# Side-chain requirements for a minibinder against a FeoA-like domain

The site on the ferrous iron transporter FeoA-like domain-containing protein poses a mixed chemical problem. A binder must cover an exposed tyrosine and a largely hydrophobic helical patch, while offering polar partners to a strand's backbone and the charged groups around it. All structures and outcomes described here are model predictions, and none comes from an experiment.

Target sequence: MKTLGDVAVGDSSVIVKLHGTGALRRHLMDMGLIKGTAFKVVKVAPLGDPVQITVRGYELSIRKEEAAIVEVE

Starting minibinder, 87 residues: SRRERRRLLRRRLEALIRRAERGEVSYDEVLNTARFLRALASSPEEREDLSMLVDNIARVMAKGGPEAREFLIKLLRFNEARIFGDQ

Predicted starting complex, target first:
Amino acid sequence: MKTLGDVAVGDSSVIVKLHGTGALRRHLMDMGLIKGTAFKVVKVAPLGDPVQITVRGYELSIRKEEAAIVEVE
Amino acid sequence: SRRERRRLLRRRLEALIRRAERGEVSYDEVLNTARFLRALASSPEEREDLSMLVDNIARVMAKGGPEAREFLIKLLRFNEARIFGDQ
Repeated sequence: MKTLGDVAVGDSSVIVKLHGTGALRRHLMDMGLIKGTAFKVVKVAPLGDPVQITVRGYELSIRKEEAAIVEVE
Repeated sequence: SRRERRRLLRRRLEALIRRAERGEVSYDEVLNTARFLRALASSPEEREDLSMLVDNIARVMAKGGPEAREFLIKLLRFNEARIFGDQ
């Protein structure tokens, strides 16, 4: 499974789905991380956490653990 | 106590979110409140998460646009869950 955490800085991809359950997953989806949405990885901190992306025109920083539940193309 | 501070942080963040949902706060108030919460963080993990929130708020403010307010509200809800939820 390819995740958001596997996307190189400067690359774009498309959301396939979010895994897991709970409020965190729901809130990520509410912000636009849903099937078919494009995003771009803008920056990744040296240890791989956090990951900064652009989605729907806004920048969002997410934790490595959060990136791991986001399946991408 | 750490537990009491954590409850205070959550209560203040929830209050901010509700005011934002009603259109009762400016972007500057949201940013300043988040900075205040960061200063009150009771653990390194809370401080780190609140620092990310402060940065993200500032970036939404700088971008602006017709969806900025709604994105900001969802960002606040996401961070409430990240910091205080399901532990």

Binder helix 3 runs along the target strand bearing Tyr58 and Ser61, while helix 4 reaches from target Tyr58 to the helical patch around His27 and Met31. Each variant is compared with the parent sequence, meaning the best design up to that point.

## 1. K63H

Binder Lys63, on helix 3, rests against target Tyr58. With histidine there, the variant scores about level with the parent sequence, which is retained. His63 keeps that contact and hydrogen-bonds to the backbone of target Gly57, without evident benefit.

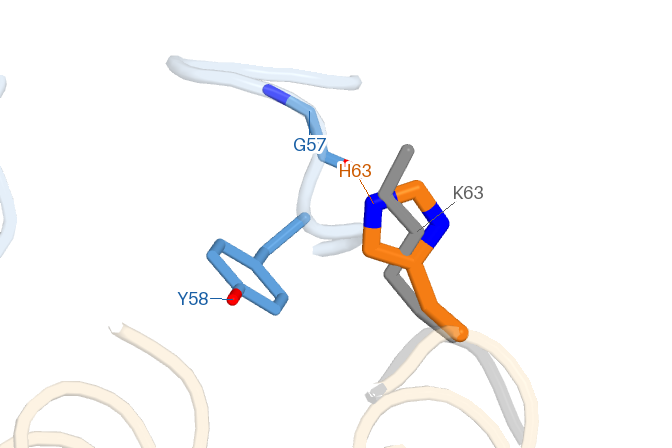
K63H beside target Gly57 and Tyr58, with the old side chain in gray, the new one in orange and target residues in blue. Only one of the repeated predictions is pictured each time, with dashes for its possible hydrogen bonds; only those that persist from model to model count as bonds in the text.

## 2. F71L

Leucine replaces binder Phe71, a helix 4 residue that lies against target Tyr58. The variant scores below the parent sequence. Leu71 still reaches Tyr58, but binder Ala68 no longer packs there, and binder Arg59 loses its salt bridge to target Glu59. The smaller side chain may seat the helices differently, at a cost that a new salt bridge from binder Lys74 to target Asp30 does not offset.

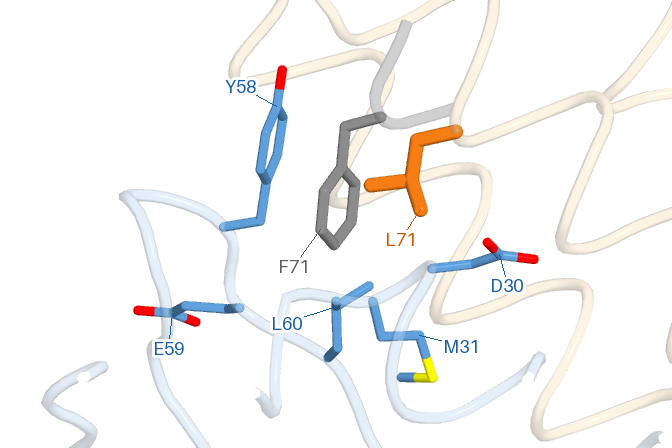
F71L with target Asp30, Met31, Tyr58, Glu59 and Leu60.

## 3. F71M

The same phenylalanine beside target Tyr58 becomes methionine. This variant scores far below the parent sequence. Met71 touches Tyr58, while binder Arg82 loses its hydrogen bond to the backbone of target Ser61. A flexible chain probably supports the interface less well than a rigid ring.

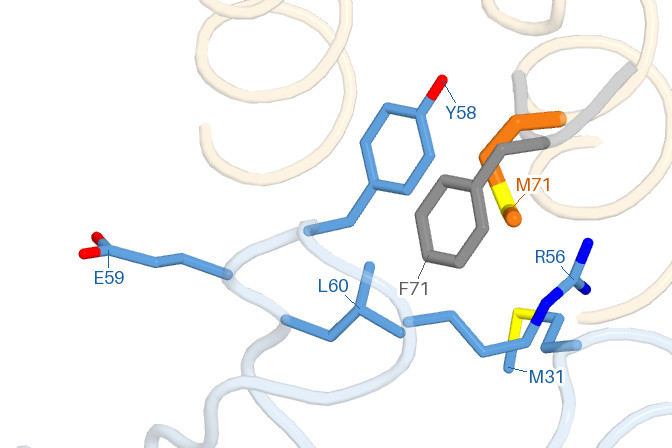
F71M with target Met31, Arg56, Tyr58, Glu59 and Leu60.

## 4. V60W + A68I

Both mutations enlarge binder residues that touch target Tyr58, and Ala68 also hydrogen-bonds to it through the backbone. The pair scores below the parent sequence. Trp60 adds a hydrogen bond to the backbone of target Glu59, but Ile68 only grazes Tyr58, and the binder's backbone bonds from Gly64 and position 68 disappear. Added bulk probably crowds the tyrosine's niche.

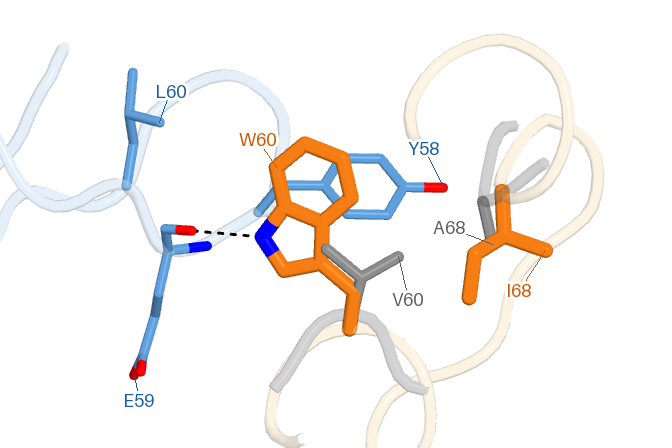
V60W + A68I with target Tyr58, Glu59 and Leu60.

## 5. K63Q + R77T

Neutral residues replace binder Lys63, which contacts target Tyr58, and binder Arg77, which contacts target His27. The result scores below the parent sequence. Gln63 stays against Tyr58, whereas Thr77 hardly reaches His27. Lost packing or reduced positive charge could be responsible, and the two mutations cannot be separated.

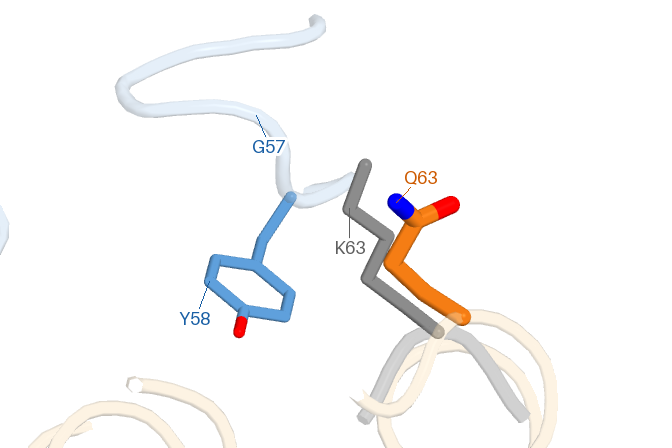
K63Q with target Gly57 and Tyr58.

## 6. K63Y + E67W

Binder Lys63 and Glu67 flank target Tyr58, and both become aromatic. The variant scores far below the parent sequence and cannot be placed reliably on the target. Two large rings may overcrowd this region, although there are no dependable contacts to confirm it.

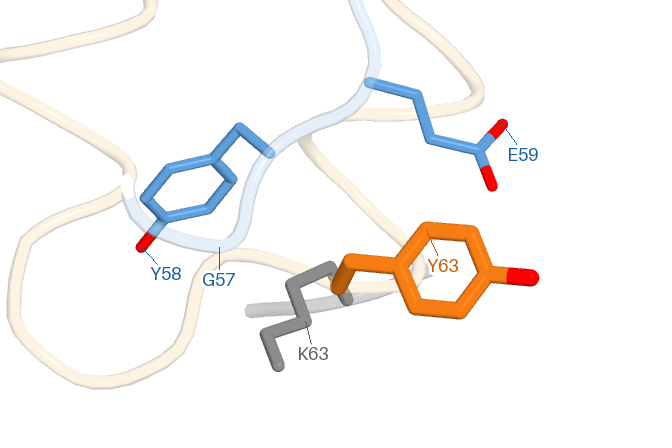
K63Y overlaid on the parent pose, with target Gly57, Tyr58 and Glu59.

## 7. F71V

A short, β-branched valine takes the place of binder Phe71 against target Tyr58. It scores far below the parent sequence. Val71 still touches the tyrosine, but binder Ala68 stops packing against it. Valine probably underfills the space, and it is also less suited to a helix.

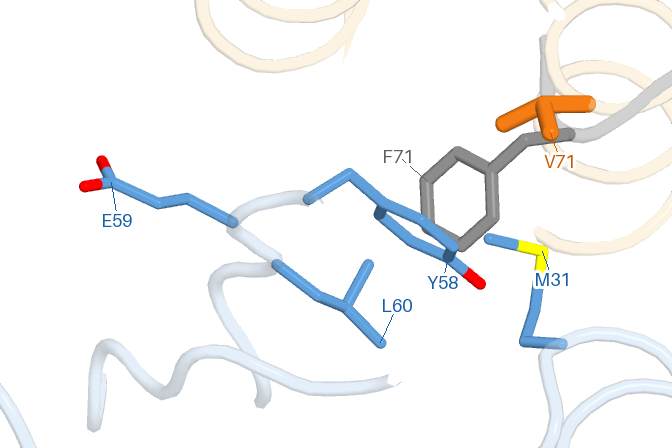
F71V with target Met31, Tyr58, Glu59 and Leu60.

## 8. E67K + A68N

This variant reverses the charge of binder Glu67 and makes Ala68 larger and polar, altering two neighbors of target Tyr58. It scores far below the parent sequence. Asn68 hydrogen-bonds to Tyr58, but Lys67 makes little contact and the backbone bond from binder Gly64 is lost. The new polar contact seems a poor substitute for a close fit.

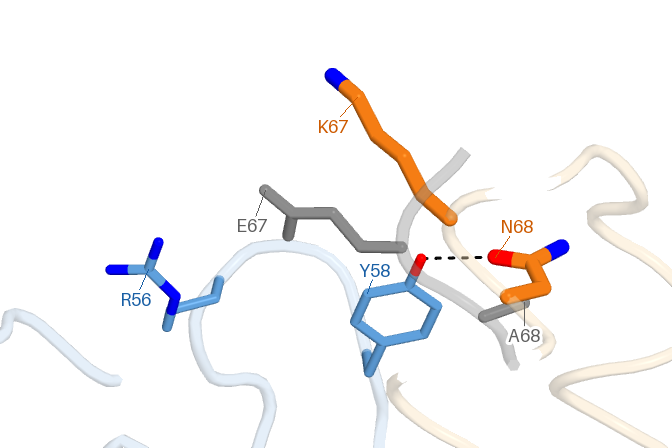
E67K + A68N with target Arg56 and Tyr58.

## 9. F78L

Binder Phe78, on helix 4, contacts target Leu24, His27, Leu28, Met31, Leu60 and Glu66. With leucine in its place, the variant scores above the parent sequence, and F78L is carried forward.

Leu78 makes a narrower contact, against target His27 and Leu28, while binder Asn56 gains a hydrogen bond to the backbone of target Glu59. A smaller hydrophobic group may let helix 3 settle better along the strand. A residue with many contacts is therefore not necessarily the best fit.

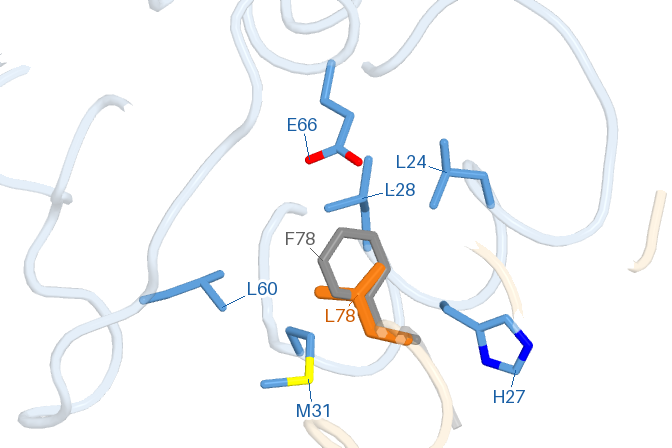
F78L with target Leu24, His27, Leu28, Met31, Leu60 and Glu66.

## 10. E48F + N56D

Both mutations lie on binder helix 3. In the parent sequence, Glu48 has no stable target contact, while Asn56 touches target Leu60 and hydrogen-bonds to the backbone of Glu59 and Ser61. The combination scores above the parent sequence, and both mutations are kept alongside F78L.

Phe48 lies against target Asp49, Pro50 and Arg63. Asp56 packs against target Leu60 and Ser61 and hydrogen-bonds to the serine's backbone and side chain. The gain comes despite the loss of salt bridges from binder Glu67 and Glu70 to target Arg56. It may reflect the ring covering the proline-containing loop, the carboxylate acting as a good hydrogen-bond acceptor, or both.

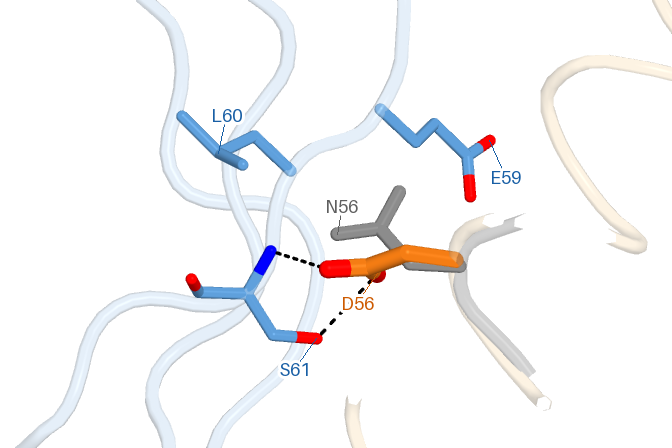
N56D with target Glu59, Leu60 and Ser61.

## 11. F71M + R77N

Methionine replaces binder Phe71, which now spans target Met31 and Tyr58, and asparagine replaces binder Arg77 beside target His27. The variant scores far below the parent sequence. The binder shifts, Met71 retains only Tyr58, and Asn77 finds no lasting partner. Since F71M alone is very unfavorable in variant 3, it plausibly accounts for much of the decline.

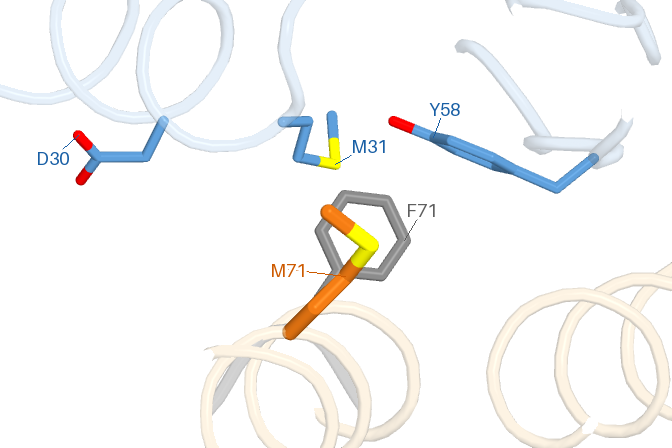
F71M with target Asp30, Met31 and Tyr58, the parent binder overlaid on the variant's pose.

## 12. F71I + L78M

Binder Phe71, between target Met31 and Tyr58, becomes isoleucine, and binder Leu78, against target His27, Leu28 and Met31, becomes methionine. Together they score far below the parent sequence, with no reliable binding arrangement predicted. Losing the ring is a likely cause, but L78M may also contribute.

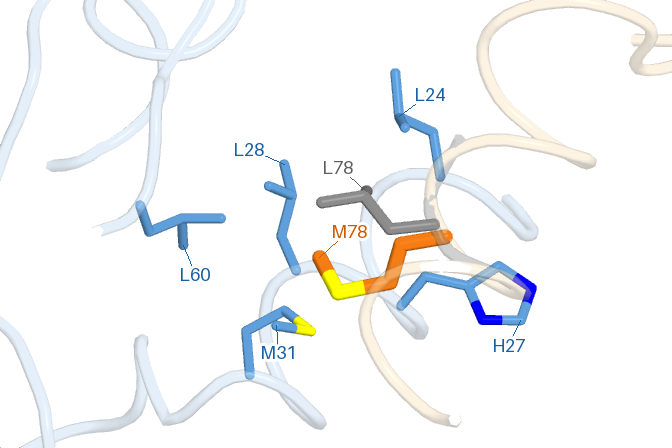
L78M overlaid on the parent pose, with target Leu24, His27, Leu28, Met31 and Leu60.

## 13. K74E

Binder Lys74 touches target Asp30 and Met31 and sits near the similarly charged Arg56. After reversal of its charge, the variant scores about the same as the parent sequence and is not adopted. Glu74 keeps the Met31 contact and forms a salt bridge with target Arg56, a gain perhaps offset by losing contact with Asp30.

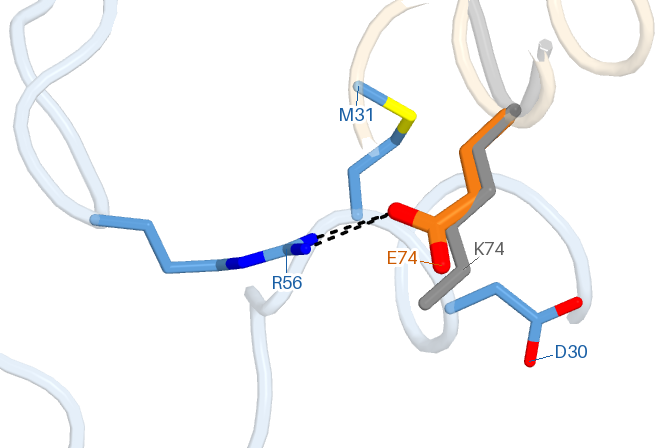
K74E with target Asp30, Met31 and Arg56.

## 14. V60Y + F71Y

Tyrosines replace binder Val60, which touches target Tyr58, and binder Phe71, which touches target Met31 and Tyr58. This pair scores far below the parent sequence. Tyr71 keeps both partners, but Tyr60 engages target Glu59 instead of Tyr58. Binder Asp56 loses its packing on the strand, and binder Gly64 loses its bond to Tyr58. Either the bulk at position 60 or the hydroxyl at 71 could be displacing helix 3.

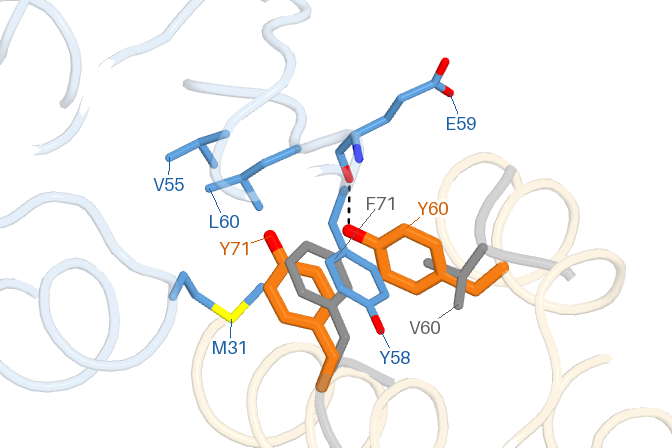
V60Y + F71Y with target Met31, Val55, Tyr58, Glu59 and Leu60.

## 15. D56F

Binder Asp56, which touches target Leu60 and hydrogen-bonds to Ser61, becomes phenylalanine. The variant scores far below the parent sequence, and its position on the target is uncertain. A phenyl ring cannot supply those hydrogen bonds and is probably too large for the space.

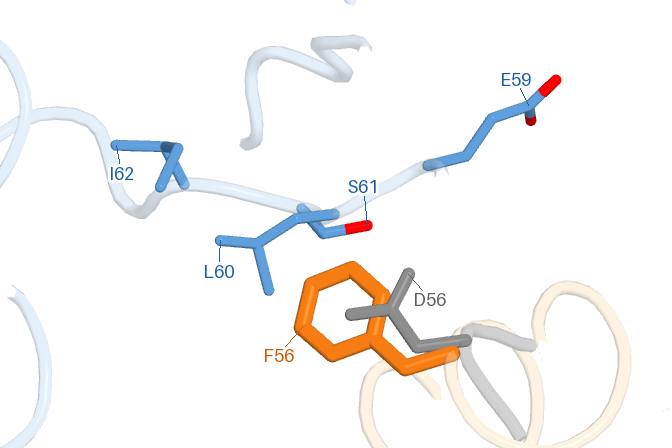
D56F overlaid on the parent pose, with target Glu59, Leu60, Ser61 and Ile62.

## 16. R82Y

On helix 4, binder Arg82 hydrogen-bonds to the backbone of target Ser61 and forms a salt bridge with target Glu66. Tyrosine here scores far below the parent sequence. Tyr82 contacts target Leu24 and Arg63 and hydrogen-bonds to Glu65, while binder Phe48 loses target Asp49 and Arg63. The new contacts apparently cannot replace a guanidinium group that serves both a backbone carbonyl and a carboxylate.

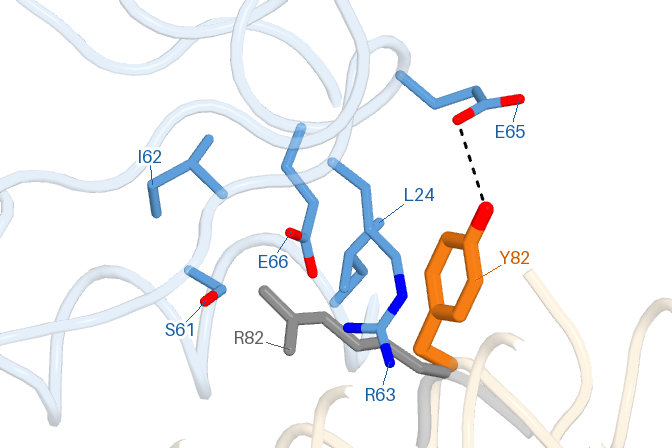
R82Y with target Leu24, Ser61, Ile62, Arg63, Glu65 and Glu66.

## 17. A68Y

Tyrosine replaces binder Ala68, which meets target Tyr58 through packing and a backbone hydrogen bond. The variant scores far below the parent sequence and yields no trustworthy pose. The ring probably takes up space needed by Tyr58, consistent with the other variants that enlarge this position.

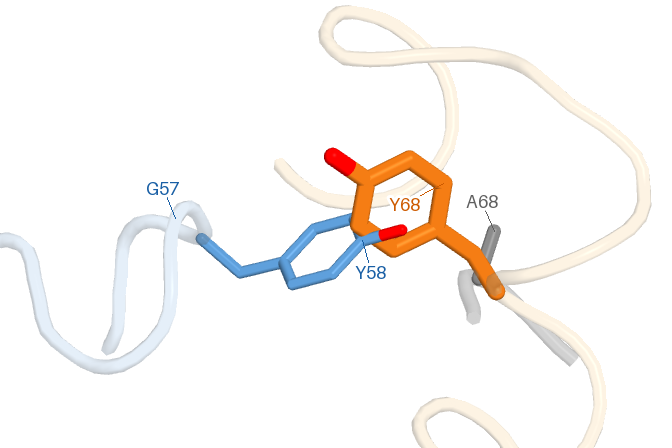
A68Y overlaid on the parent pose, with target Gly57 and Tyr58.

## 18. D56H + L75M

Histidine replaces binder Asp56 at target Leu60 and Ser61, and methionine replaces binder Leu75 at target Met31. The result scores far below the parent sequence. Both new residues keep their predecessors' contacts, including the Ser61 hydrogen bonds, although binder Val60 parts from target Tyr58. The contacts do not explain so large a decline.

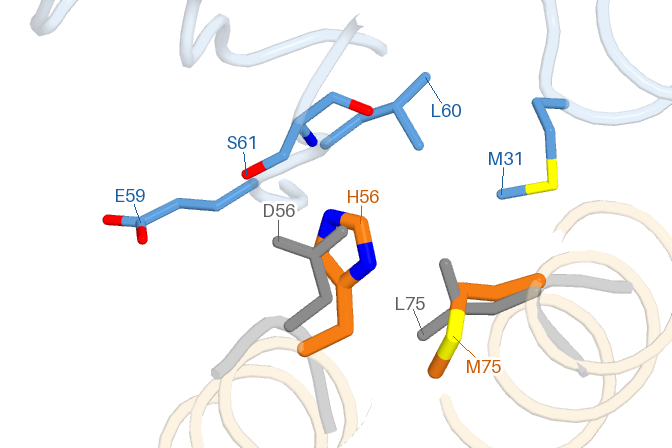
D56H + L75M with target Met31, Glu59, Leu60 and Ser61.

## 19. E67R + K74R

Arginines replace binder Glu67, beside target Tyr58, and binder Lys74, beside target Asp30 and Met31. The variant scores on a par with the parent sequence, which stays unchanged. Both arginines preserve the packing, suggesting that a long side chain matters more here than a particular charge.

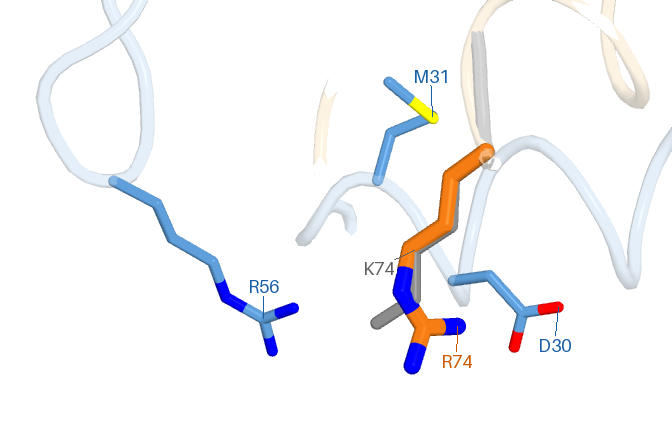
K74R with target Asp30, Met31 and Arg56.

## The resulting design

The best design is variant 10, which carries E48F + N56D + F78L. It scores far above the starting design, and its interface is predicted with confidence.

Final sequence: SRRERRRLLRRRLEALIRRAERGEVSYDEVLNTARFLRALASSPEERFDLSMLVDDIARVMAKGGPEAREFLIKLLRLNEARIFGDQ

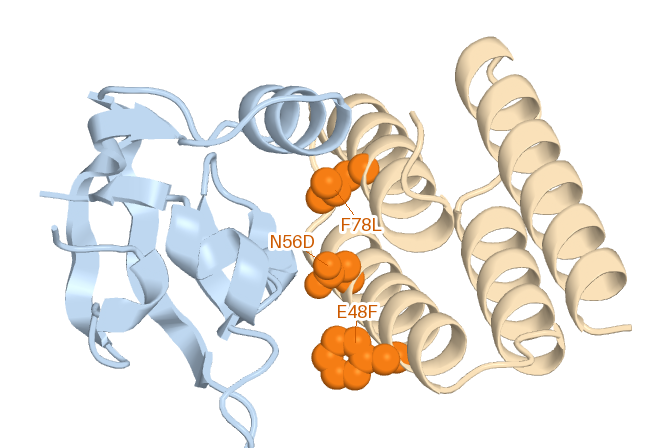
The whole final complex, with the target in pale blue, the binder in pale orange and side chains that differ from the start as orange spheres.

## What the predictions favor

Around target Tyr58, the predictions favor a close-fitting niche built from binder Val60, Gly64, Ala68 and Phe71. Small residues at 64 and 68 appear to let the backbone hydrogen-bond to the tyrosine, while Phe71 links it to target Met31. Every variant that replaces Phe71 or enlarges position 60 or 68 scores below its parent.

Along the strand, the favored binder is polar. Its compact Asp56 hydrogen-bonds to target Ser61, and its Arg82 connects that serine's backbone to target Glu66. Salt bridges from binder Arg59 to target Glu59 and from binder Asp49 to target Arg63 are also modelled, though untested by mutation.

On the helical patch, leucine is preferred to phenylalanine at binder position 78, with Leu75 and Arg77 retained nearby. Binder Phe48 joins Met52 over target Pro50, although its benefit is seen only together with Asp56. Binder positions 63, 67 and 74 tolerate some polar or charged substitutions without clear gain.

The predictions argue against crowding target Tyr58, putting an aliphatic residue at binder position 71 or a bulky ring at 56, and trading the polar contacts of binder Arg82 for aromatic packing.